# A nanobody against a putative homing endonuclease

The starting design is a nanobody (VHH) that sits against a largely helical surface of its target, a putative homing endonuclease from a viral metagenome.

Target sequence: MEDNDFNSWLAGFWEGEGCISKRKNGTGYVVRISQSLCPGRNVEEMMKKIKNIFGGNITEMKYEKYKTSLLWSIGNRRDVLKFIDTIYLYCQFRNKQLAEALIHYKKYSKYNVYPKRKKEKKIICKDMSNVWEYIRQLIYA

Starting nanobody: QVQLQESGGGLVQAGGSLRLSCAASGSIYRALSVGWYRQAPGKQREFVAISFGRITFYAGSVKGRFTISRDNAKNTVYLQMNSLEPEDTAVYYCNVDKRLEDYWGQGTQVTVSA

Modelled complex:
Amino acid sequence: MEDNDFNSWLAGFWEGEGCISKRKNGTGYVVRISQSLCPGRNVEEMMKKIKNIFGGNITEMKYEKYKTSLLWSIGNRRDVLKFIDTIYLYCQFRNKQLAEALIHYKKYSKYNVYPKRKKEKKIICKDMSNVWEYIRQLIYA
Amino acid sequence: QVQLQESGGGLVQAGGSLRLSCAASGSIYRALSVGWYRQAPGKQREFVAISFGRITFYAGSVKGRFTISRDNAKNTVYLQMNSLEPEDTAVYYCNVDKRLEDYWGQGTQVTVSA
């Protein structure tokens, strides 16, 4: 049971550790997931799996005296809409945030109106509840 | 492939009501979103209403007066329009987004006379 189980897990993971936010210039939305590198977790492989499915970038974030984190992000219309389409049926808490992004792109049908951006915004969205969803994925995989 | 056909438009007096229907020839099951847009003469097509999962969202100018709904068993999207105003006069288009493909109907004319 690959796609439905993974999509359900991803929805929980994103709701716990991720965010979706409007670009400051108003041209579109960015989806992010952030996770600290911790002993006993395979964060790097999980982030690579997400990137393989949805594209985007993985950035290593290091802060003095803090644990290193990985940040995955996507920001173009097609990738963001693909992400929403994949998880929205499984989300329970952040459906309005997903709806805001979807509504934006549906109101502005020209998906090439937002500029391409290479600079990533560092947003760290943390929620420790994703541990149970990560364990669920391992059990059901 | 989804083909959409709107119906239910027409001429109505201000304060009246109309119900638009959008029949789909293909399944709208698991469509990402369904929605309604409108275009008045000389203006760009504008958003009216969208249904996404359990969430509905409306343009400010129609909120409280219009209601979007869908019936997946009948493959049909609806727009109930109450308290119509002359400014609601436009061609109304149904939209379905399925697998990141936008499908559009041909449109139905709504004319609201003072």

Residues are numbered sequentially along each chain, not by an antibody scheme. The binder's L32 (CDR1) and F52 (CDR2) cover a patch around target Y88 and L102, while its CDR3 aspartates, D97 and D102, form salt bridges with target K106.

All structures and outcomes here are computed, and none has been checked by experiment. Each mutant is compared with the parent, the best design so far, and its changes are carried forward only if it ranks higher. Changes always refer to the binder.

## The CDR1 and CDR3 contacts

Problem: Binder L32 lies against target D85, Y88 and L102, while binder Y103 in CDR3 has no lasting contact. What does L32M+Y103A do?

Solution: Predicted affinity is higher, and both changes are kept. M32 retains leucine's partners and adds target I84, perhaps because its unbranched chain reaches farther. This mutant alone cannot show which change is responsible.

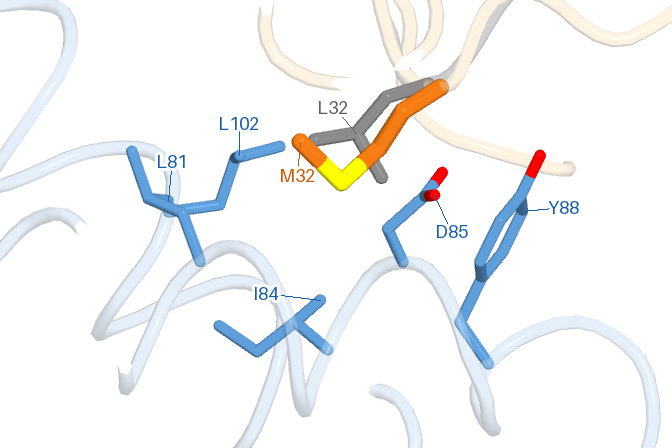
L32M beside target I84, D85, Y88 and L102, with the old side chain gray, the new one orange and target residues blue. Each close-up shows one of several predicted models, with close polar atoms joined by dashes; only those that persist from model to model count as bonds in the text.

Problem: Binder M32 now touches target I84, D85, Y88 and L102. How does M32F fare?

Solution: It ranks far lower, and the binder cannot be placed reliably. A broad, rigid ring may not fit where the aliphatic chains of methionine and leucine do.

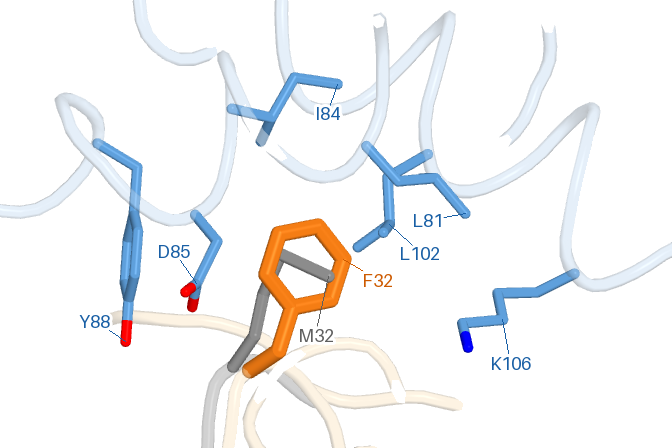
M32F laid onto the parent's pose, near target I84, D85, Y88 and L102.

Problem: Binder D102 forms a salt bridge with target K106. What follows from D102F?

Solution: The predicted effect is positive, and this mutant becomes the parent. F102 rests against target L81, Y105, K106 and S109, probably burying enough nonpolar surface to outweigh the lost charge pair. The binder also resettles. Its S33 gains a hydrogen bond to target K106, and its Y37 meets target K107 and moves its hydrogen bond from the backbone of K106 to that of I103. Binder I55 and D97 leave target A99 and K106, respectively.

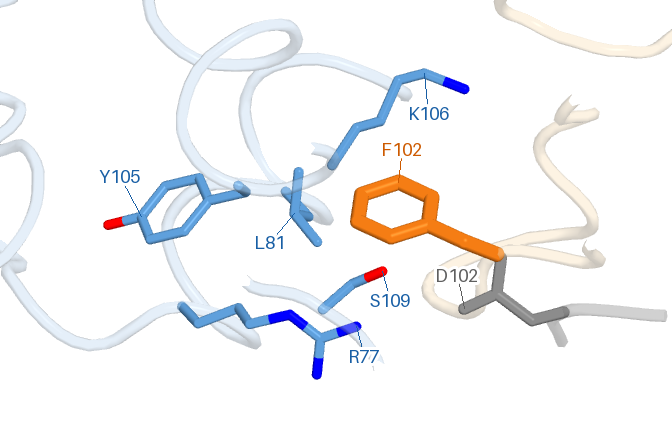
D102F with target R77, L81, Y105, K106 and S109.

Problem: Binder A31 in CDR1 grazes target Y88, and binder F102 covers target L81, Y105, K106 and S109. Where does A31G+F102L rank?

Solution: Far lower, with no dependable binding geometry. Leucine may fill the site less fully than the ring, or glycine may loosen CDR1; the two effects cannot be separated.

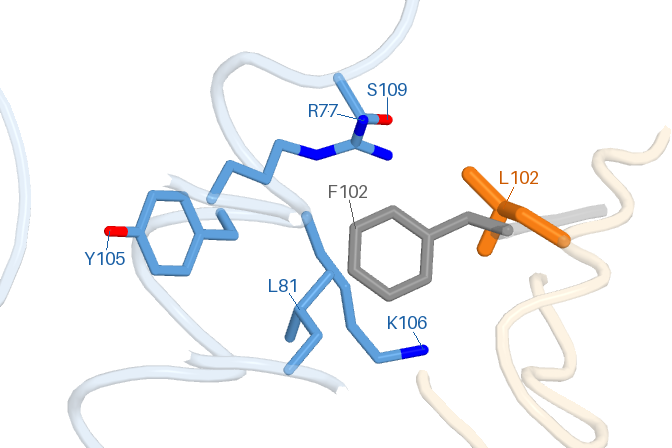
F102L laid onto the parent's pose, near target L81, Y105, K106 and S109.

Problem: F102R alone replaces the ring lying against target L81, Y105, K106 and S109. What is the predicted effect?

Solution: It is strongly negative, and the binder's position becomes uncertain. Arginine likely gives up nonpolar packing while bringing positive charge close to target R77 and K106.

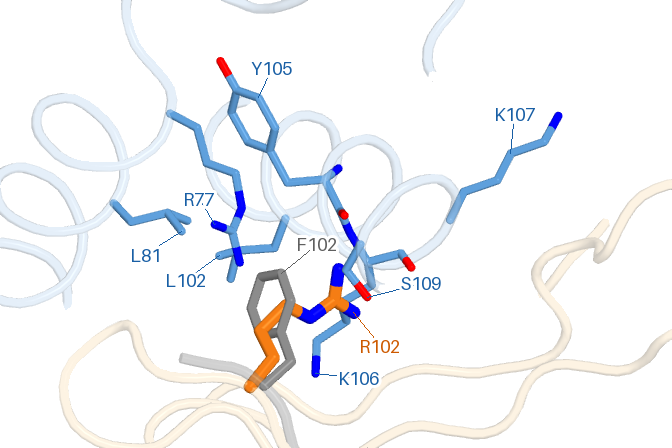
F102R overlaid on the parent's pose, with target R77, L81, Y105 and K106.

Problem: The binder's N95, in CDR3, lies against target K106 and hydrogen bonds to it. Is N95E expected to help or hurt?

Solution: It is expected to hurt greatly, although E95 forms a salt bridge with that lysine. The binder moves, bringing its F47 and I55 onto target K107 and A99. Binder S33 loses its hydrogen bond to target K106, and binder Y37 loses its hold on target I103 and K107. The charge pair probably cannot repay the disrupted network.

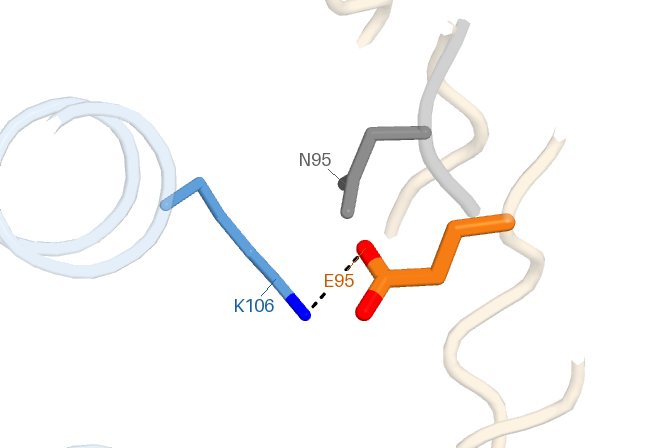
Binder change N95E beside target K106.

Problem: Binder S33 in CDR1 hydrogen bonds to target K106, which binder F102 also touches. What happens with S33W+F102W?

Solution: Predicted affinity is much lower, and no clear arrangement emerges. Tryptophan at 33 removes the serine hydroxyl, and either large ring could crowd the lysine, so neither change can be singled out.

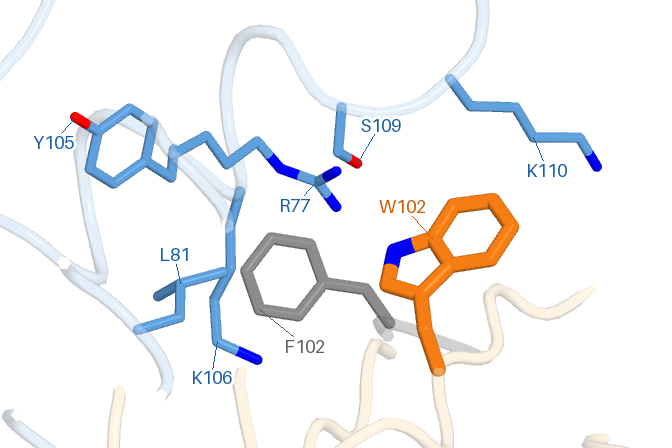
F102W laid onto the parent's pose, near target L81, Y105, K106 and S109.

## CDR2 and the neighboring loops

Problem: Binder F52 contacts target I84, Y88, N95, L98, A99 and L102, while binder G53 just brushes Y88. How does F52Y+G53A compare with the parent?

Solution: It ranks far lower and has no trustworthy modelled placement. The site may be too snug for an added hydroxyl or methyl group, or the loop may depend on glycine's backbone freedom.

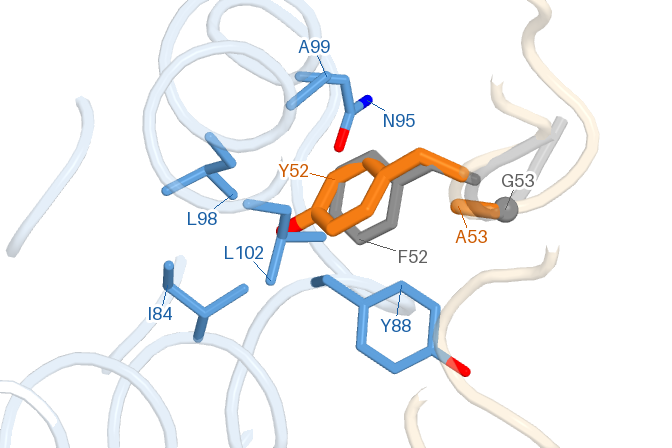
F52Y+G53A overlaid on the parent's pose, with target I84, Y88, N95, L98, A99 and L102.

Problem: Binder I50 in CDR2 leans on target I103 and K106, and binder F102 on target L81, Y105, K106 and S109. What does I50D+F102V do?

Solution: The predicted effect is strongly negative, leaving the complex poorly defined. Burying aspartate beside an isoleucine is probably costly, and valine may be too short to replace the ring. Either could account for the result.

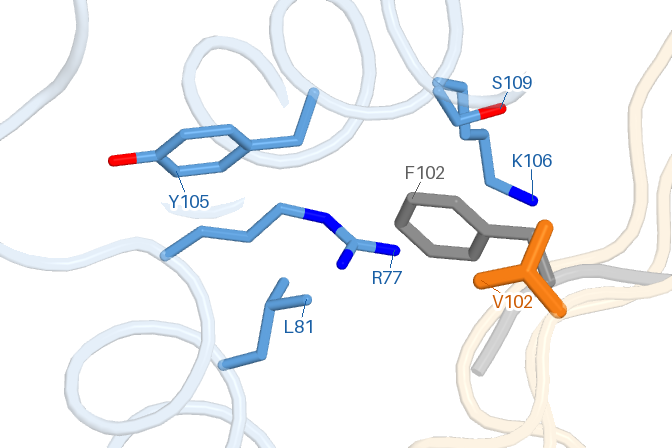
F102V laid onto the parent's pose, near target L81, Y105, K106 and S109.

Problem: Binder G53 makes only glancing contact with target Y88. What is expected of G53L?

Solution: Predicted affinity is far lower. L53 does reach target Y88, L98, A99 and L102, but the binder is displaced, and its M32 and F52 both lose target I84. Leucine seems to compete for surface that F52 already covers, so added contacts need not mean a better fit.

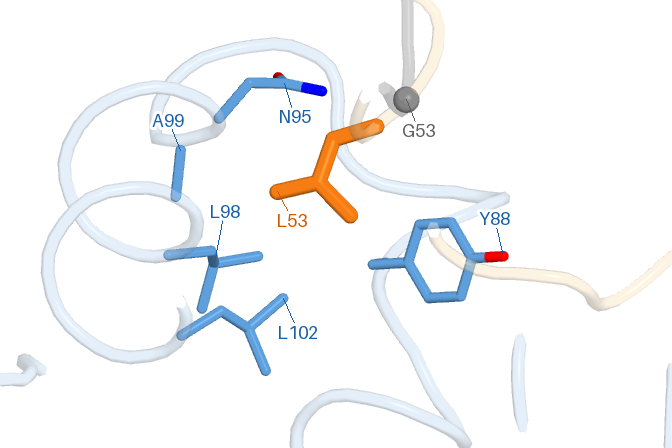
G53L with the parent laid onto the mutant's pose, near target Y88, L98, A99 and L102.

Problem: Binder A31 skims target Y88, and binder F102 spans target L81, Y105, K106 and S109. How does A31G+F102E fare?

Solution: The pair is expected to hurt badly, and its binding geometry is unresolved. Glutamate could in principle pair with the lysine, but like the original aspartate it lacks the ring's nonpolar surface. A31G may also contribute.

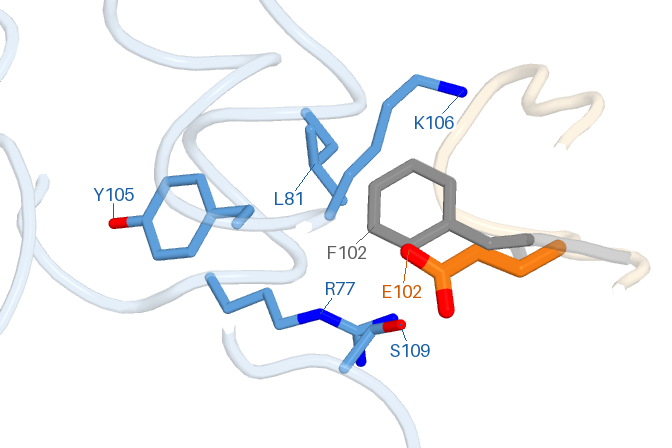
F102E overlaid on the parent's pose, with target R77, L81, Y105 and K106.

Problem: Binder F57 in CDR2 rests on target K96 and I103. Where does F57M rank?

Solution: It ranks higher and becomes the parent. M57 touches the same residues, so the contacts do not explain the gain. A flexible chain may simply settle between them more easily.

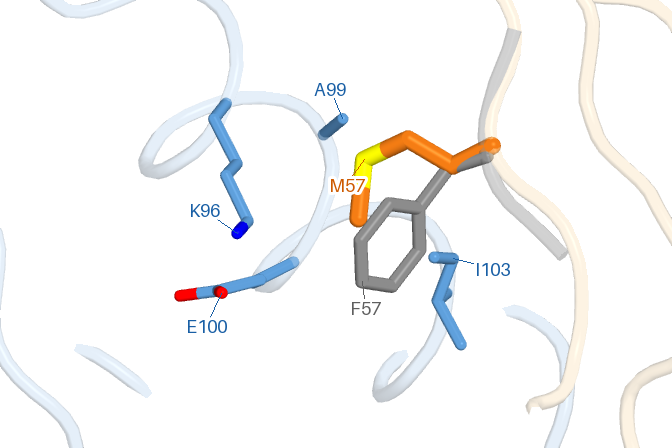
F57M with target K96, A99, E100 and I103.

## Around target D85 and K106

Problem: Binder M32 sits against target I84, D85, Y88 and L102. What happens when M32L restores the starting residue?

Solution: Predicted affinity is lower, although L32 reaches the same partners here. This isolates a preference for methionine in the current parent, perhaps because it adapts to the patch better than branched leucine or rigid phenylalanine.

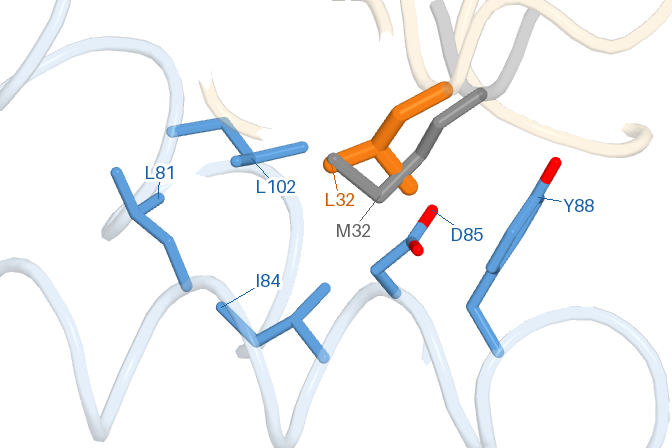
M32L beside target I84, D85, Y88 and L102.

Problem: Binder R99 in CDR3 only brushes target D85. What is the predicted effect of R99H?

Solution: It is about neutral, so the parent stays. H99 has the same marginal contact, suggesting that arginine's charge contributes little here.

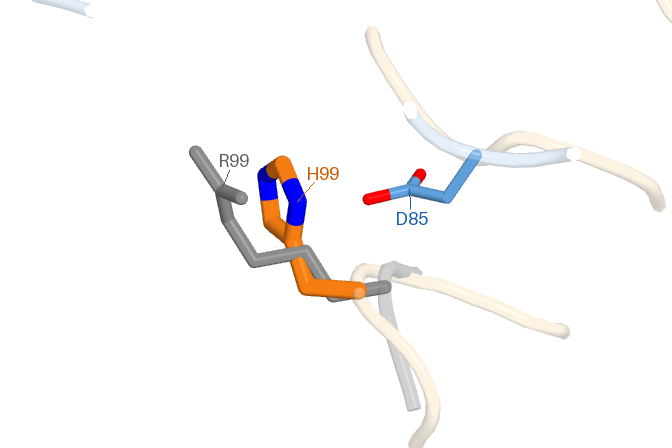
R99H beside target D85.

Problem: Binder G35 in CDR1 makes no consistent contact with the target. How does G35A compare?

Solution: It is expected to help and is carried forward. A35 now touches target K106, and its methyl group plausibly fills a small gap beside the lysine's hydrocarbon stem.

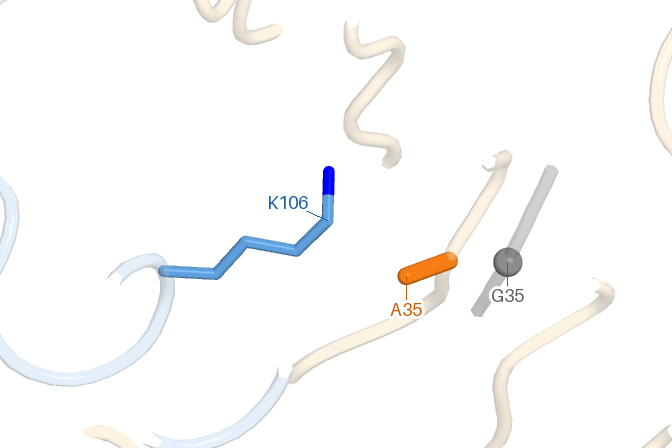
G35A beside target K106.

## The rim of the interface

Problem: Neither binder Y29 in CDR1 nor binder A103 in CDR3 stays in touch with the target. What does Y29R+A103L do?

Solution: Predicted affinity is essentially unchanged, and neither change is kept. The new side chains also find no stable partner, probably because they lie outside the binding surface.

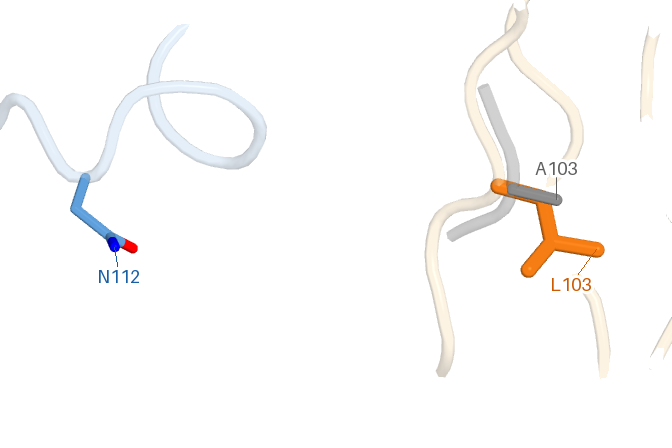
A103L with target N112.

Problem: In the current parent, binder R99 has no persistent target contact. Where does R99N rank?

Solution: About level with the parent, which is retained. N99 does not engage the target either. Elsewhere, binder R45 gains contact with target Y111, with no evident benefit.

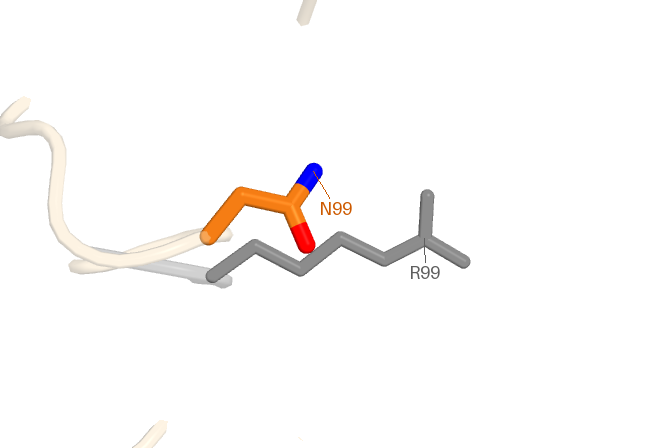
R99N, with no target residue close enough to be drawn.

## What the target surface favors

The best design overall carries L32M+G35A+F57M+D102F+Y103A. It ranks far higher than the starting nanobody, and its interface is predicted with confidence.

Final nanobody: QVQLQESGGGLVQAGGSLRLSCAASGSIYRAMSVAWYRQAPGKQREFVAISFGRITMYAGSVKGRFTISRDNAKNTVYLQMNSLEPEDTAVYYCNVDKRLEFAWGQGTQVTVSA

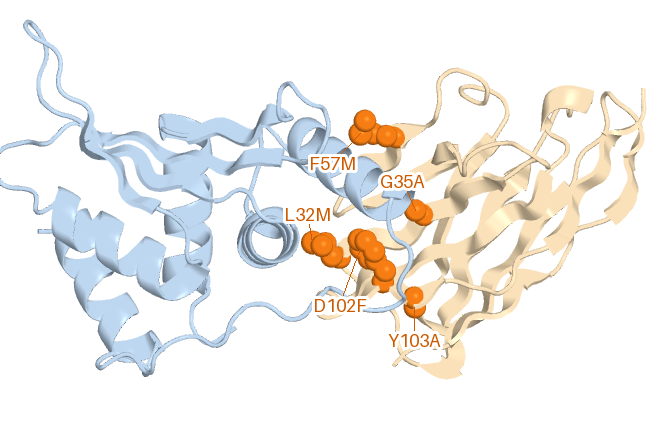
The final complex, with the target pale blue, the binder pale orange and side chains that differ from the start as orange spheres.

The predictions favor enclosing target K106 with uncharged side chains. Binder S33 and N95 supply hydrogen bonds, while binder A35, Y37, I50, F102 and W104 pack around it. Y37 also hydrogen bonds to the backbone of target I103. Alanine is preferred over glycine at binder position 35, and phenylalanine over aspartate or arginine at 102, where it also reaches target L81, Y105 and S109.

On the patch around target I84, Y88 and L102, the favored arrangement is the binder's flexible M32 and aromatic F52, with G53 leaving room. At the edges, binder I55 and M57 lie against target K96, with methionine preferred over phenylalanine at 57, and binder L100 covers target L81, K82, D85 and Y114. Binder positions 29, 99 and 103 appear tolerant of the changes tried.

The predictions disfavor a ring at binder position 32, bulk at 53, and the charged residues tried at 95 and 102, even where they form a salt bridge. Close nonpolar fit and neutral hydrogen bonds are expected to serve this surface better.